Researcher: The target is the anti-sigma factor antagonist from a Chloroflexota bacterium: MVETTQFDKVDVIKASGRIDSHTAPELKEAFDGLLEKKRYSLVIDMSEIDFLSSSGVWVLLETQKRCRRRKRGDLVIASANDNIQKTLDLAGLMHFMKMYEDVDAAVGSF

The starting minibinder is: MPKPVKQYELVVPRENLEEEVKKIVEEQKAYAKSLGLDKALVFAQFNPGPGKLAEVMIFYFDEDDDPIRMTTIDIYDLGDNVRIVVTLYKK

Modelled complex:
């Protein structure tokens, strides 16, 4: 399930459940739709994500690059659970993508 | 989405899992470096799905921070042994 909410210049994309090879295309389609509308300040709300596959991570990395092109914006992460944070911390993603404890903090970063 | 371009697998005793995965990660990073890809991120996630113990992911970036290759290392439970499937992907 992928849902999008707009806060002025910022869009929050909420995904739930498992993001795997079957569901990652749905997430990519949501991001691509926003990029086509020139919406480049994006938050991925991970509060209901319990698994994030390589396909999911690829979508996030690719989308972030498209948001950052010509310094137009960014893709940031909100509300990742402890297990996801530990995995991402070991890999150094926190130095590559900005992470926030909740959606309000992430939206406020723009 | 990136496409698989090479895959191989091995079956090792379960007690050798950590050693073999570390070796594969080092080999994959070395191979990428030989292609000029020095920047990489490594993730590991434990998968509660049927028969799968974990997935290790390596993402490789060009000088513009575009993700252009990845490696997945999928680990399946065989009991006394594990099956490790390594897949290389290209953008």
């Amino acid at each position: 399930m992928v849902e999008t909410t707009q806060f002025d210049k910022v869009d929050v994309i909420k995904a739930s459940g498992r993001i795997d090879s079957h569901t990652a295309p749905e997430l990519k389609e949501a991001f691509d739709g926003l990029l086509e509308k020139k919406r480049y300040s994006l938050v991925i709300d991970m509060s209901e994500i319990d698994f994030l596959s390589s396909s999911g991570v690829w979508v996030l990395l690719e989308t972030q690059k498209r948001c950052r092109r010509r310094k137009r914006g960014d893709l940031v992460i909100a509300s990742a659970n402890d297990n996801i944070q530990k995995t991402l911390d070991l890999a150094g993603l926190m130095h590559f993508m900005k992470m926030y404890e909740d959606v309000d903090a992430a939206v406020g970063s723009f | 989405m990136p496409k698989p371009v090479k895959q191989y697998e091995l079956v090792v005793p379960r007690e050798n899992l950590e050693e073999e995965v570390k070796k594969i990660v080092e080999e994959q990073k070395a191979y990428a470096k030989s292609l000029g890809l020095d920047k990489a991120l490594v993730f590991a996630q434990f998968n509660p799905g049927p028969g799968k113990l974990a997935e290790v992911m390596i993402f490789y970036f060009d000088e513009d921070d575009d993700p252009i290759r990845m490696t997945t290392i999928d680990i399946y439970d065989l009991g006394d042994n594990v099956r490790i499937v390594v897949t290389l992907y290209k953008k």

Modeller: Every structure here is predicted, and every binding outcome is computed from those structures rather than measured.

Researcher: True or false: substituting Met1→Tyr and Val42→Trp in the binder weakens binding against our starting reference.

Modeller: True, it is predicted to bind less tightly. Met1 lies against target Ser55 and Val59, while Val42 grazes target Leu90 and Ala91. The candidate has no reliable pose, so contacts cannot show which aromatic is responsible.

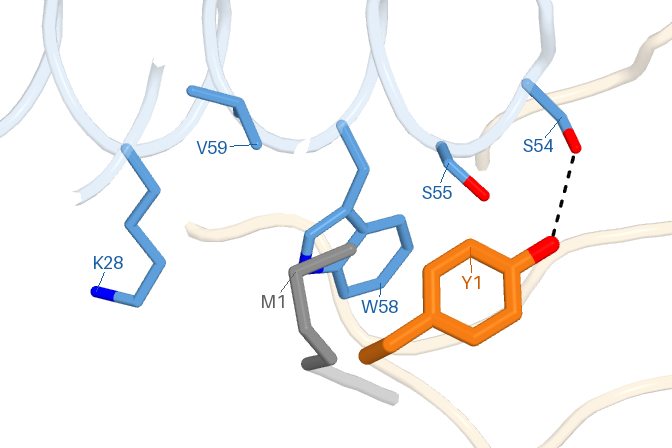
Binder Met1→Tyr, old side chain gray and new orange, with target Ser55, Trp58 and Val59 in blue. Throughout, dashed lines are the polar contacts of just the one model drawn; a bond that most other predictions lack is treated as absent in the text.

Researcher: Is Met1→Ser with Glu55→Lys an upgrade?

Modeller: No, it's a large predicted downgrade. Serine shortens the side chain that meets target Val59, and lysine reverses a charge near target Phe51 and Ser54. Either could matter, but the binder's placement is too uncertain to tell.

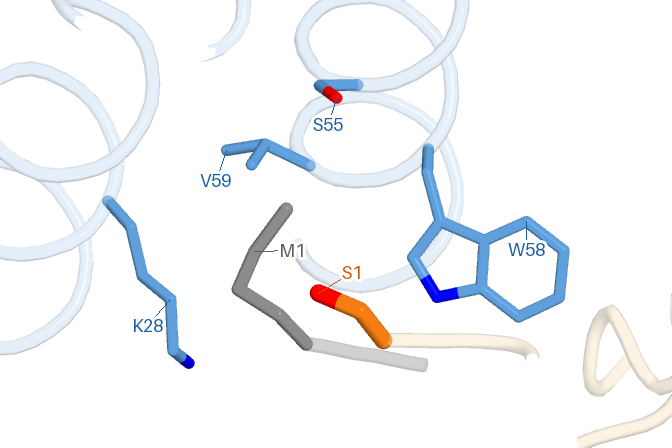
Met1→Ser with target Ser55, Trp58 and Val59.

Researcher: How would Gln45→Glu and Phe59→Met change the interaction?

Modeller: They are expected to weaken it greatly, leaving no dependable pose. Gln45 hydrogen-bonds to target Leu52's backbone, and Phe59 rests against target Ser54, Val57, Trp58 and Leu61. Losing an amide donor or a broad ring could undo that fit.

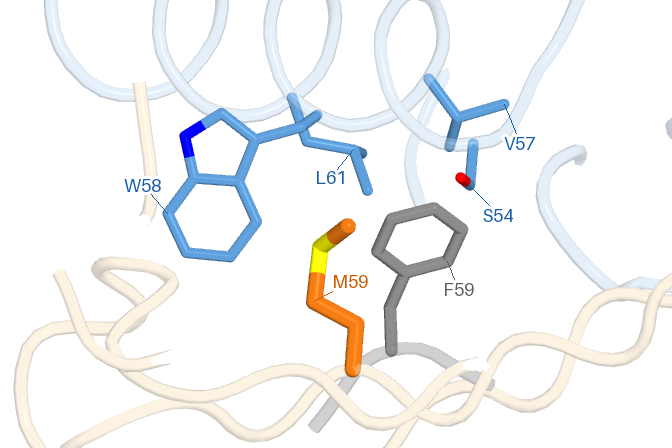
Phe59→Met with target Ser54, Val57, Trp58 and Leu61.

Researcher: Does Met1→Leu with Phe43→Leu improve binding?

Modeller: Yes, predicted binding improves greatly, and this candidate becomes the reference. Binder residue 1 shifts to target Pro25. Binder residue 43 keeps target Val57 and Leu93 but trades Leu88 and Ala91 for Gly92. Binder Leu41 also gains target Gly92, and binder Gln45 gains target Leu88. A smaller hydrophobe may seat the strand better, though neither substitution is tested alone.

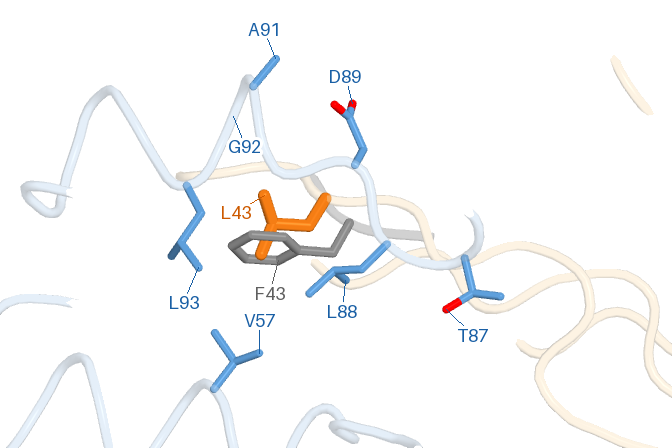
Phe43→Leu with target Val57, Leu88, Gly92 and Leu93.

Researcher: Evaluate Leu41→Ile with Pro48→Leu against this new reference.

Modeller: It probably underperforms by a wide margin. Ile41 keeps target Phe96 but exchanges Leu61 and Gly92 for Leu93, while residue 48 stays on target Phe51. Binder Gln45 loses target Phe51 and Leu88. Branching nearer the backbone at 41 may shift the strand.

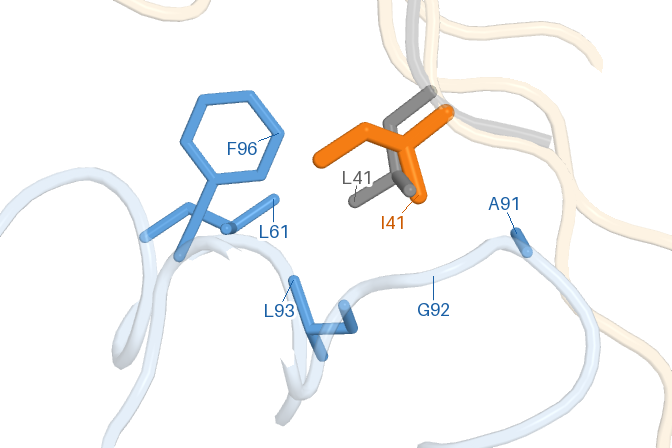
Leu41→Ile with target Leu61, Gly92, Leu93 and Phe96.

Researcher: True or false: Leu41→Ala with Phe59→Tyr binds less tightly than the reference.

Modeller: True, much less tightly in the prediction. Tyr59 keeps the ring's contacts and adds a hydrogen bond to target Ser54's backbone. Alanine, however, seems too short to reach target Leu61, Gly92 and Phe96.

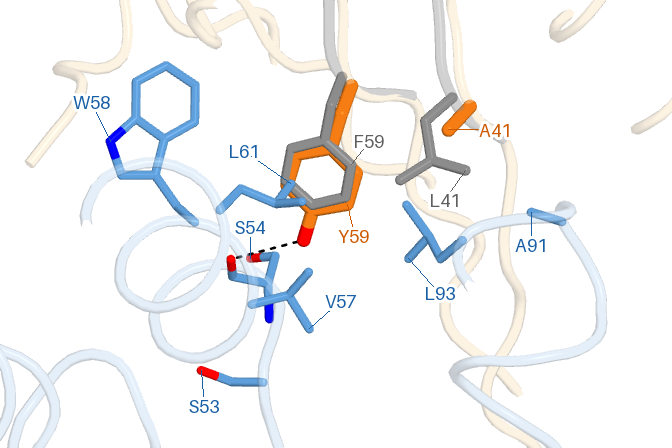
Phe59→Tyr and Leu41→Ala with target Ser54, Trp58, Leu61 and Leu93.

Researcher: Is Ala44→Ser with Pro48→Lys an upgrade?

Modeller: No, it's computed as a sideways move, so the reference stays. Ser44 loses a backbone hydrogen bond to target Asp89, and Lys48 leaves target Phe51. The contacts don't explain why this costs so little.

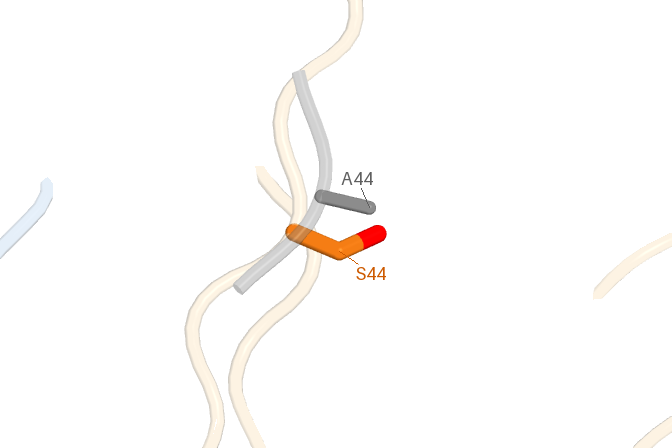
Ala44→Ser, with no target residue close enough to draw.

Researcher: How would Leu1→Phe and Gln45→Ile change the interaction?

Modeller: They are predicted to weaken it sharply. Phe1 spreads from target Pro25 onto Ala24, Ser55 and Val59. Ile45 keeps only target Phe51, losing Thr87, Leu88 and the Leu52 hydrogen bond, which its side chain cannot make. Extra terminal packing apparently doesn't compensate.

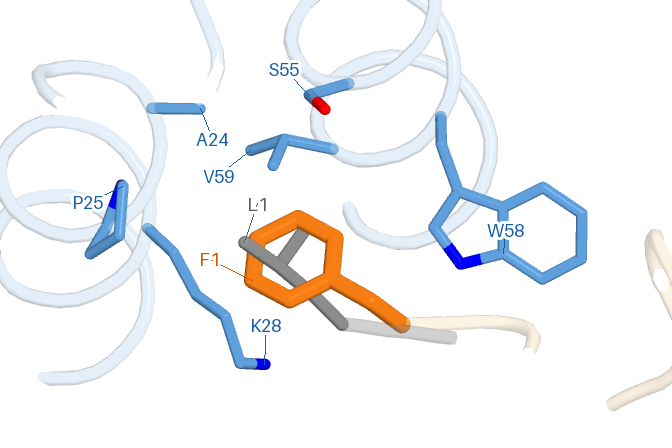
Leu1→Phe with target Ala24, Pro25, Ser55 and Val59.

Researcher: Does Phe59→Met with Pro67→Glu improve binding?

Modeller: No, modelled binding declines steeply. Met59 loses target Ser54, and Glu67 gives up proline's hold on target Trp58, Leu61 and Glu62. A carboxylate probably suits neither that hydrophobic surface nor the neighbouring acid.

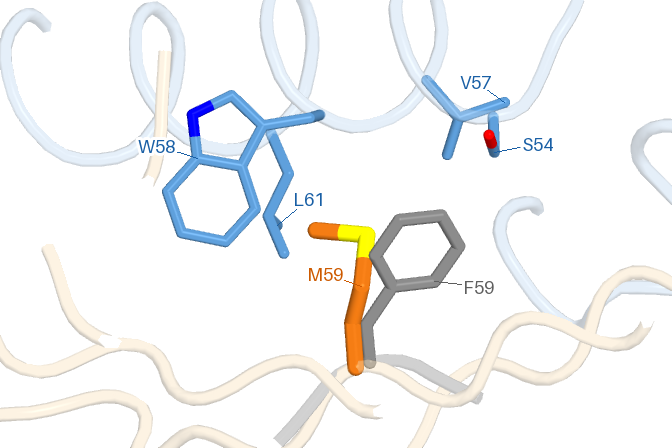
Phe59→Met with target Ser54, Val57, Trp58 and Leu61.

Researcher: Evaluate Phe59→Leu with Ile68→Phe.

Modeller: It probably falls far short of the reference. Leu59 retains only target Trp58, which binder residue 68 merely brushes before and after. Leucine seems unable to span the target helix as a ring does.

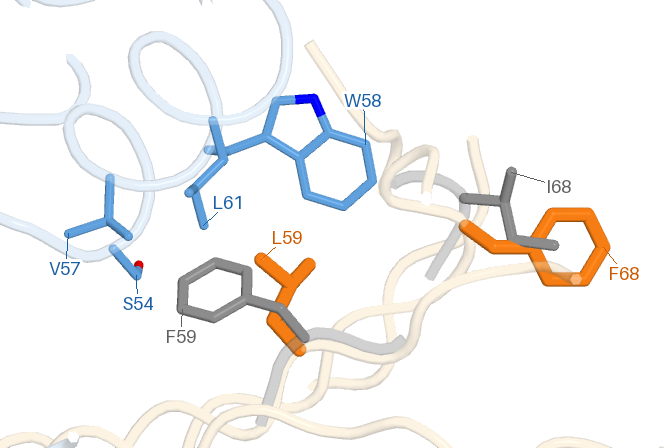
Phe59→Leu and Ile68→Phe with target Val57, Trp58 and Leu61.

Researcher: True or false: Met70→Lys with Lys91→Arg binds less tightly.

Modeller: True, predicted binding is weaker. Lys70 keeps target Ser54 and Trp58, even hydrogen-bonding to the serine, while Arg91 keeps target Trp58 but loses the salt bridge to Glu62. Partly burying a charge at 70 may cost more than the new bond repays.

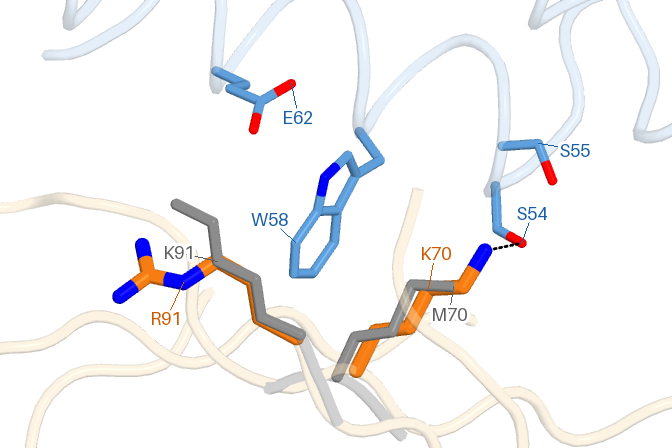
Met70→Lys and Lys91→Arg with target Ser54, Trp58 and Glu62.

Researcher: Is Leu43→Gln with Met70→Glu an upgrade?

Modeller: No, it's a severe predicted downgrade, without a trustworthy pose. Leu43 covers target Val57, Gly92 and Leu93, and Met70 covers target Ser54 and Trp58. Polar replacements would probably have to shed water there for little return.

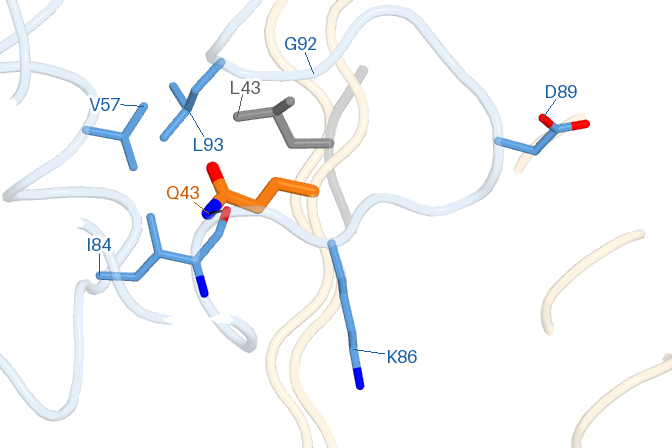
Leu43→Gln with target Val57, Gly92 and Leu93.

Researcher: How would Phe59→Tyr and Thr72→Ile change the interaction?

Modeller: They are expected to weaken it. Tyr59 again preserves its packing and bonds to target Ser54's backbone, while Ile72 meets that serine more fully than threonine does. These contacts don't explain the decline.

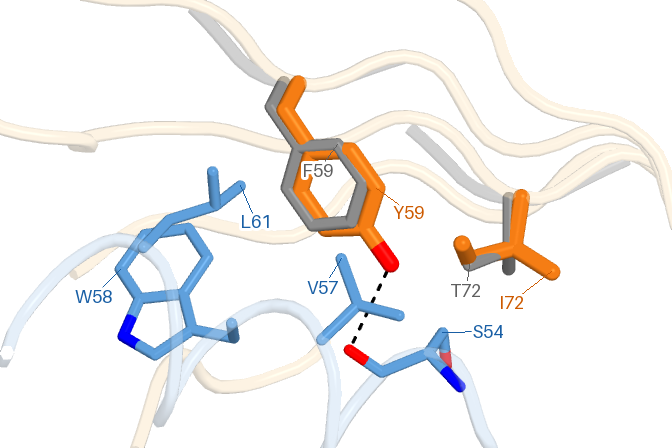
Phe59→Tyr and Thr72→Ile with target Ser54, Val57 and Trp58.

Researcher: Does Phe46→Val with Lys91→Arg improve binding?

Modeller: Yes, predicted binding improves, and both substitutions enter the reference. Val46 keeps the backbone hydrogen bond with target Thr87 and now also nestles against it. Arg91 again loses the bridge to target Glu62, while binder Asp66 gains one to target Arg69. Valine's preference for strands may help the pairing, but its effect isn't isolated.

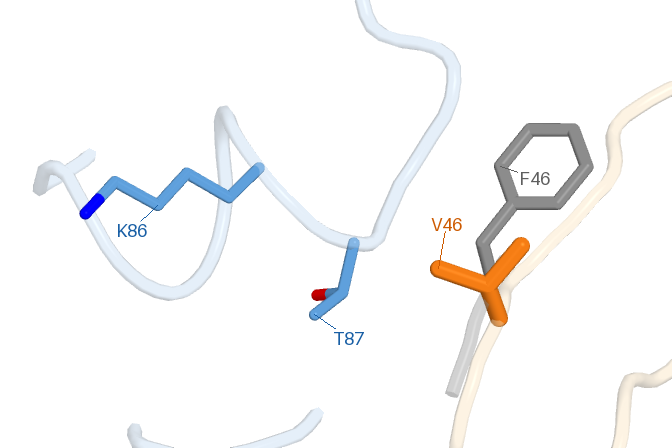
Phe46→Val with target Lys86 and Thr87.

Researcher: Evaluate Leu41→Asn with Leu43→Ala against the updated reference.

Modeller: It probably underperforms badly. Asn41 loses target Leu61 and Phe96, Ala43 loses target Val57 and Leu93, and both settle near target Ala91. Binder Ala44 also loses its backbone bond to target Asp89. Small or polar residues seem unable to fill this hydrophobic patch.

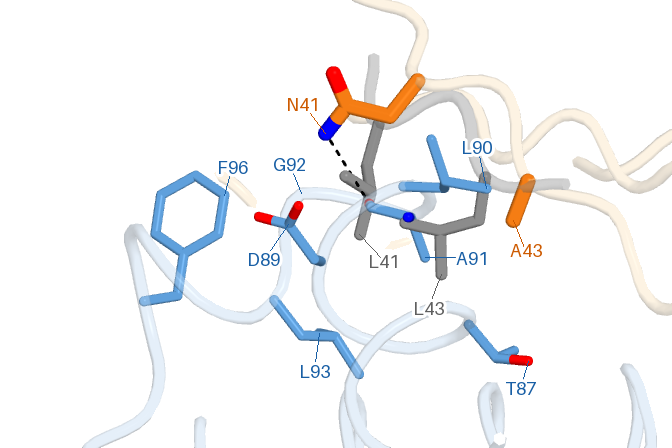
Leu41→Asn and Leu43→Ala with target Leu90, Ala91, Gly92 and Phe96.

Researcher: True or false: Pro2→Ala with Val42→Ser binds less tightly.

Modeller: True, computed binding is far weaker. Residue 2 still meets target Trp58 and residue 42 still skims target Asp89, but binder Ala44 loses its backbone bond and binder Lys39 leaves target Phe96. Proline and valine may matter by restraining the backbone.

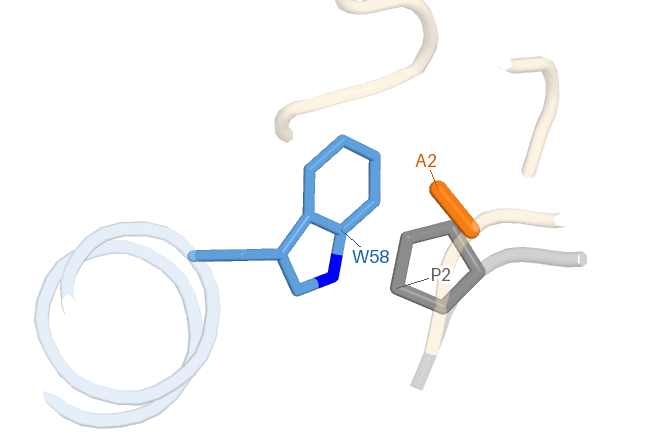
Pro2→Ala with target Trp58.

Researcher: Is Pro67→Phe with binder Arg69→Tyr an upgrade?

Modeller: No, it's a large predicted downgrade. Phe67 keeps proline's partners, and residue 69 remains at the fringe of target Trp58. Yet binder Leu41 loses target Leu61, binder Phe59 loses target Ser54, and binder Asp66's salt bridge breaks. Added bulk may displace them.

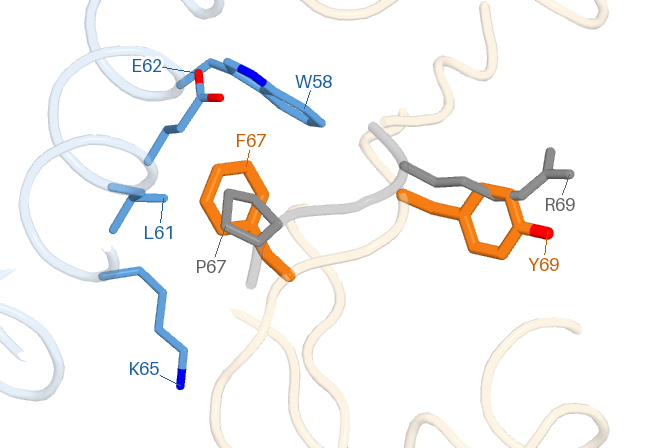
Pro67→Phe and Arg69→Tyr with target Trp58, Leu61 and Glu62.

Researcher: How would Val42→Arg and Arg69→Gly change the interaction?

Modeller: They are predicted to weaken it greatly. Neither position makes much contact before or after, but binder Lys39, Leu41 and Leu43 lose target Phe96, Leu61 and Gly92 respectively. The effect looks indirect, perhaps because glycine loosens the sheet.

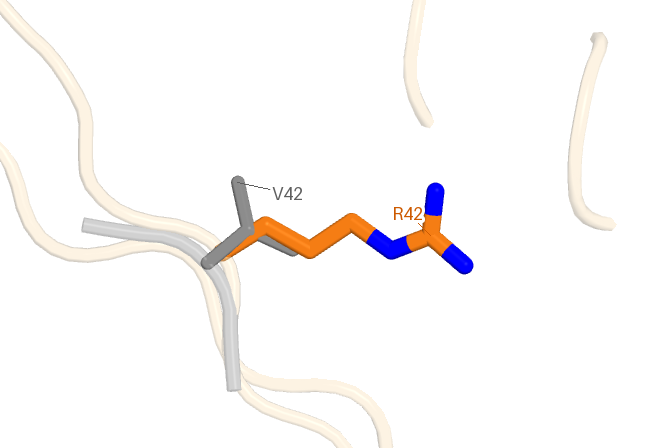
Val42→Arg, with no target residue close enough to draw.

Researcher: Does Asp65→Glu with Pro67→Asp improve binding?

Modeller: No, predicted binding declines. Glu65 turns a glancing contact with target Lys65 into a backbone hydrogen bond, but Asp67 lets go of target Trp58, Leu61 and Glu62. Again, an acid seems a poor replacement for this proline.

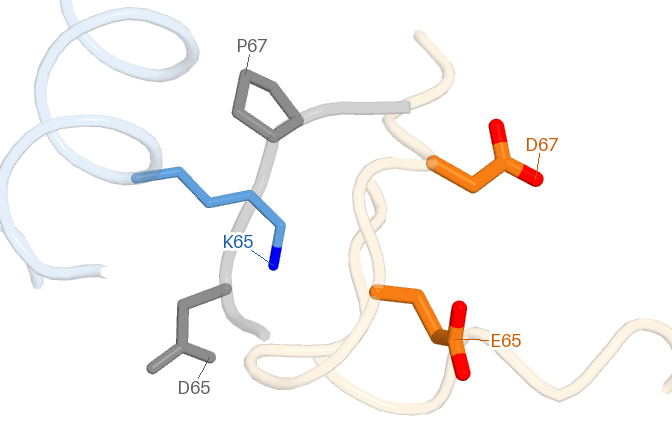
Pro67→Asp and Asp65→Glu with target Lys65, the old binder overlaid on the new pose.

Researcher: Which design is best overall?

Modeller: The one carrying Met1→Leu, Phe43→Leu, Phe46→Val and Lys91→Arg. Its interface is confidently modelled, and it is predicted to bind far better than the start: LPKPVKQYELVVPRENLEEEVKKIVEEQKAYAKSLGLDKALVLAQVNPGPGKLAEVMIFYFDEDDDPIRMTTIDIYDLGDNVRIVVTLYKR

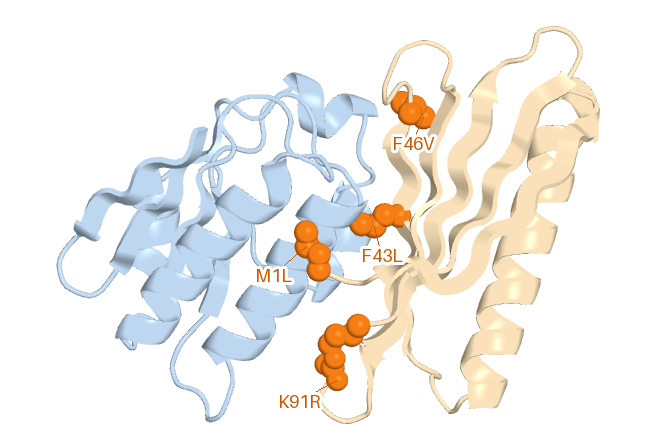
The final complex, target pale blue and binder pale orange, with side chains changed from the start as orange spheres.

Researcher: What does this target want from a binder?

Modeller: The predictions favor hydrophobic coverage of the target helix around Trp58 and Leu61, using binder Phe59's broad ring, Pro67's compact ring and uncharged Met70. Alongside, they favor leucines at binder 41 and 43 against target Val57, Gly92, Leu93 and Phe96. That strand continues with glutamine at 45, reaching target Phe51, Thr87 and Leu88, and valine at 46, pairing its backbone with target Thr87.

Because substitutions come in pairs, individual preferences remain inferences. The predictions favor avoiding small or polar residues at binder 41 and 43, charges at 70, acids or bulk at 67, and methionine, leucine or tyrosine at 59. They also favor keeping binder Pro2, Val42 and Arg69, which may support the interface indirectly, and preserving the central packing over adding a hydrogen bond or peripheral contact.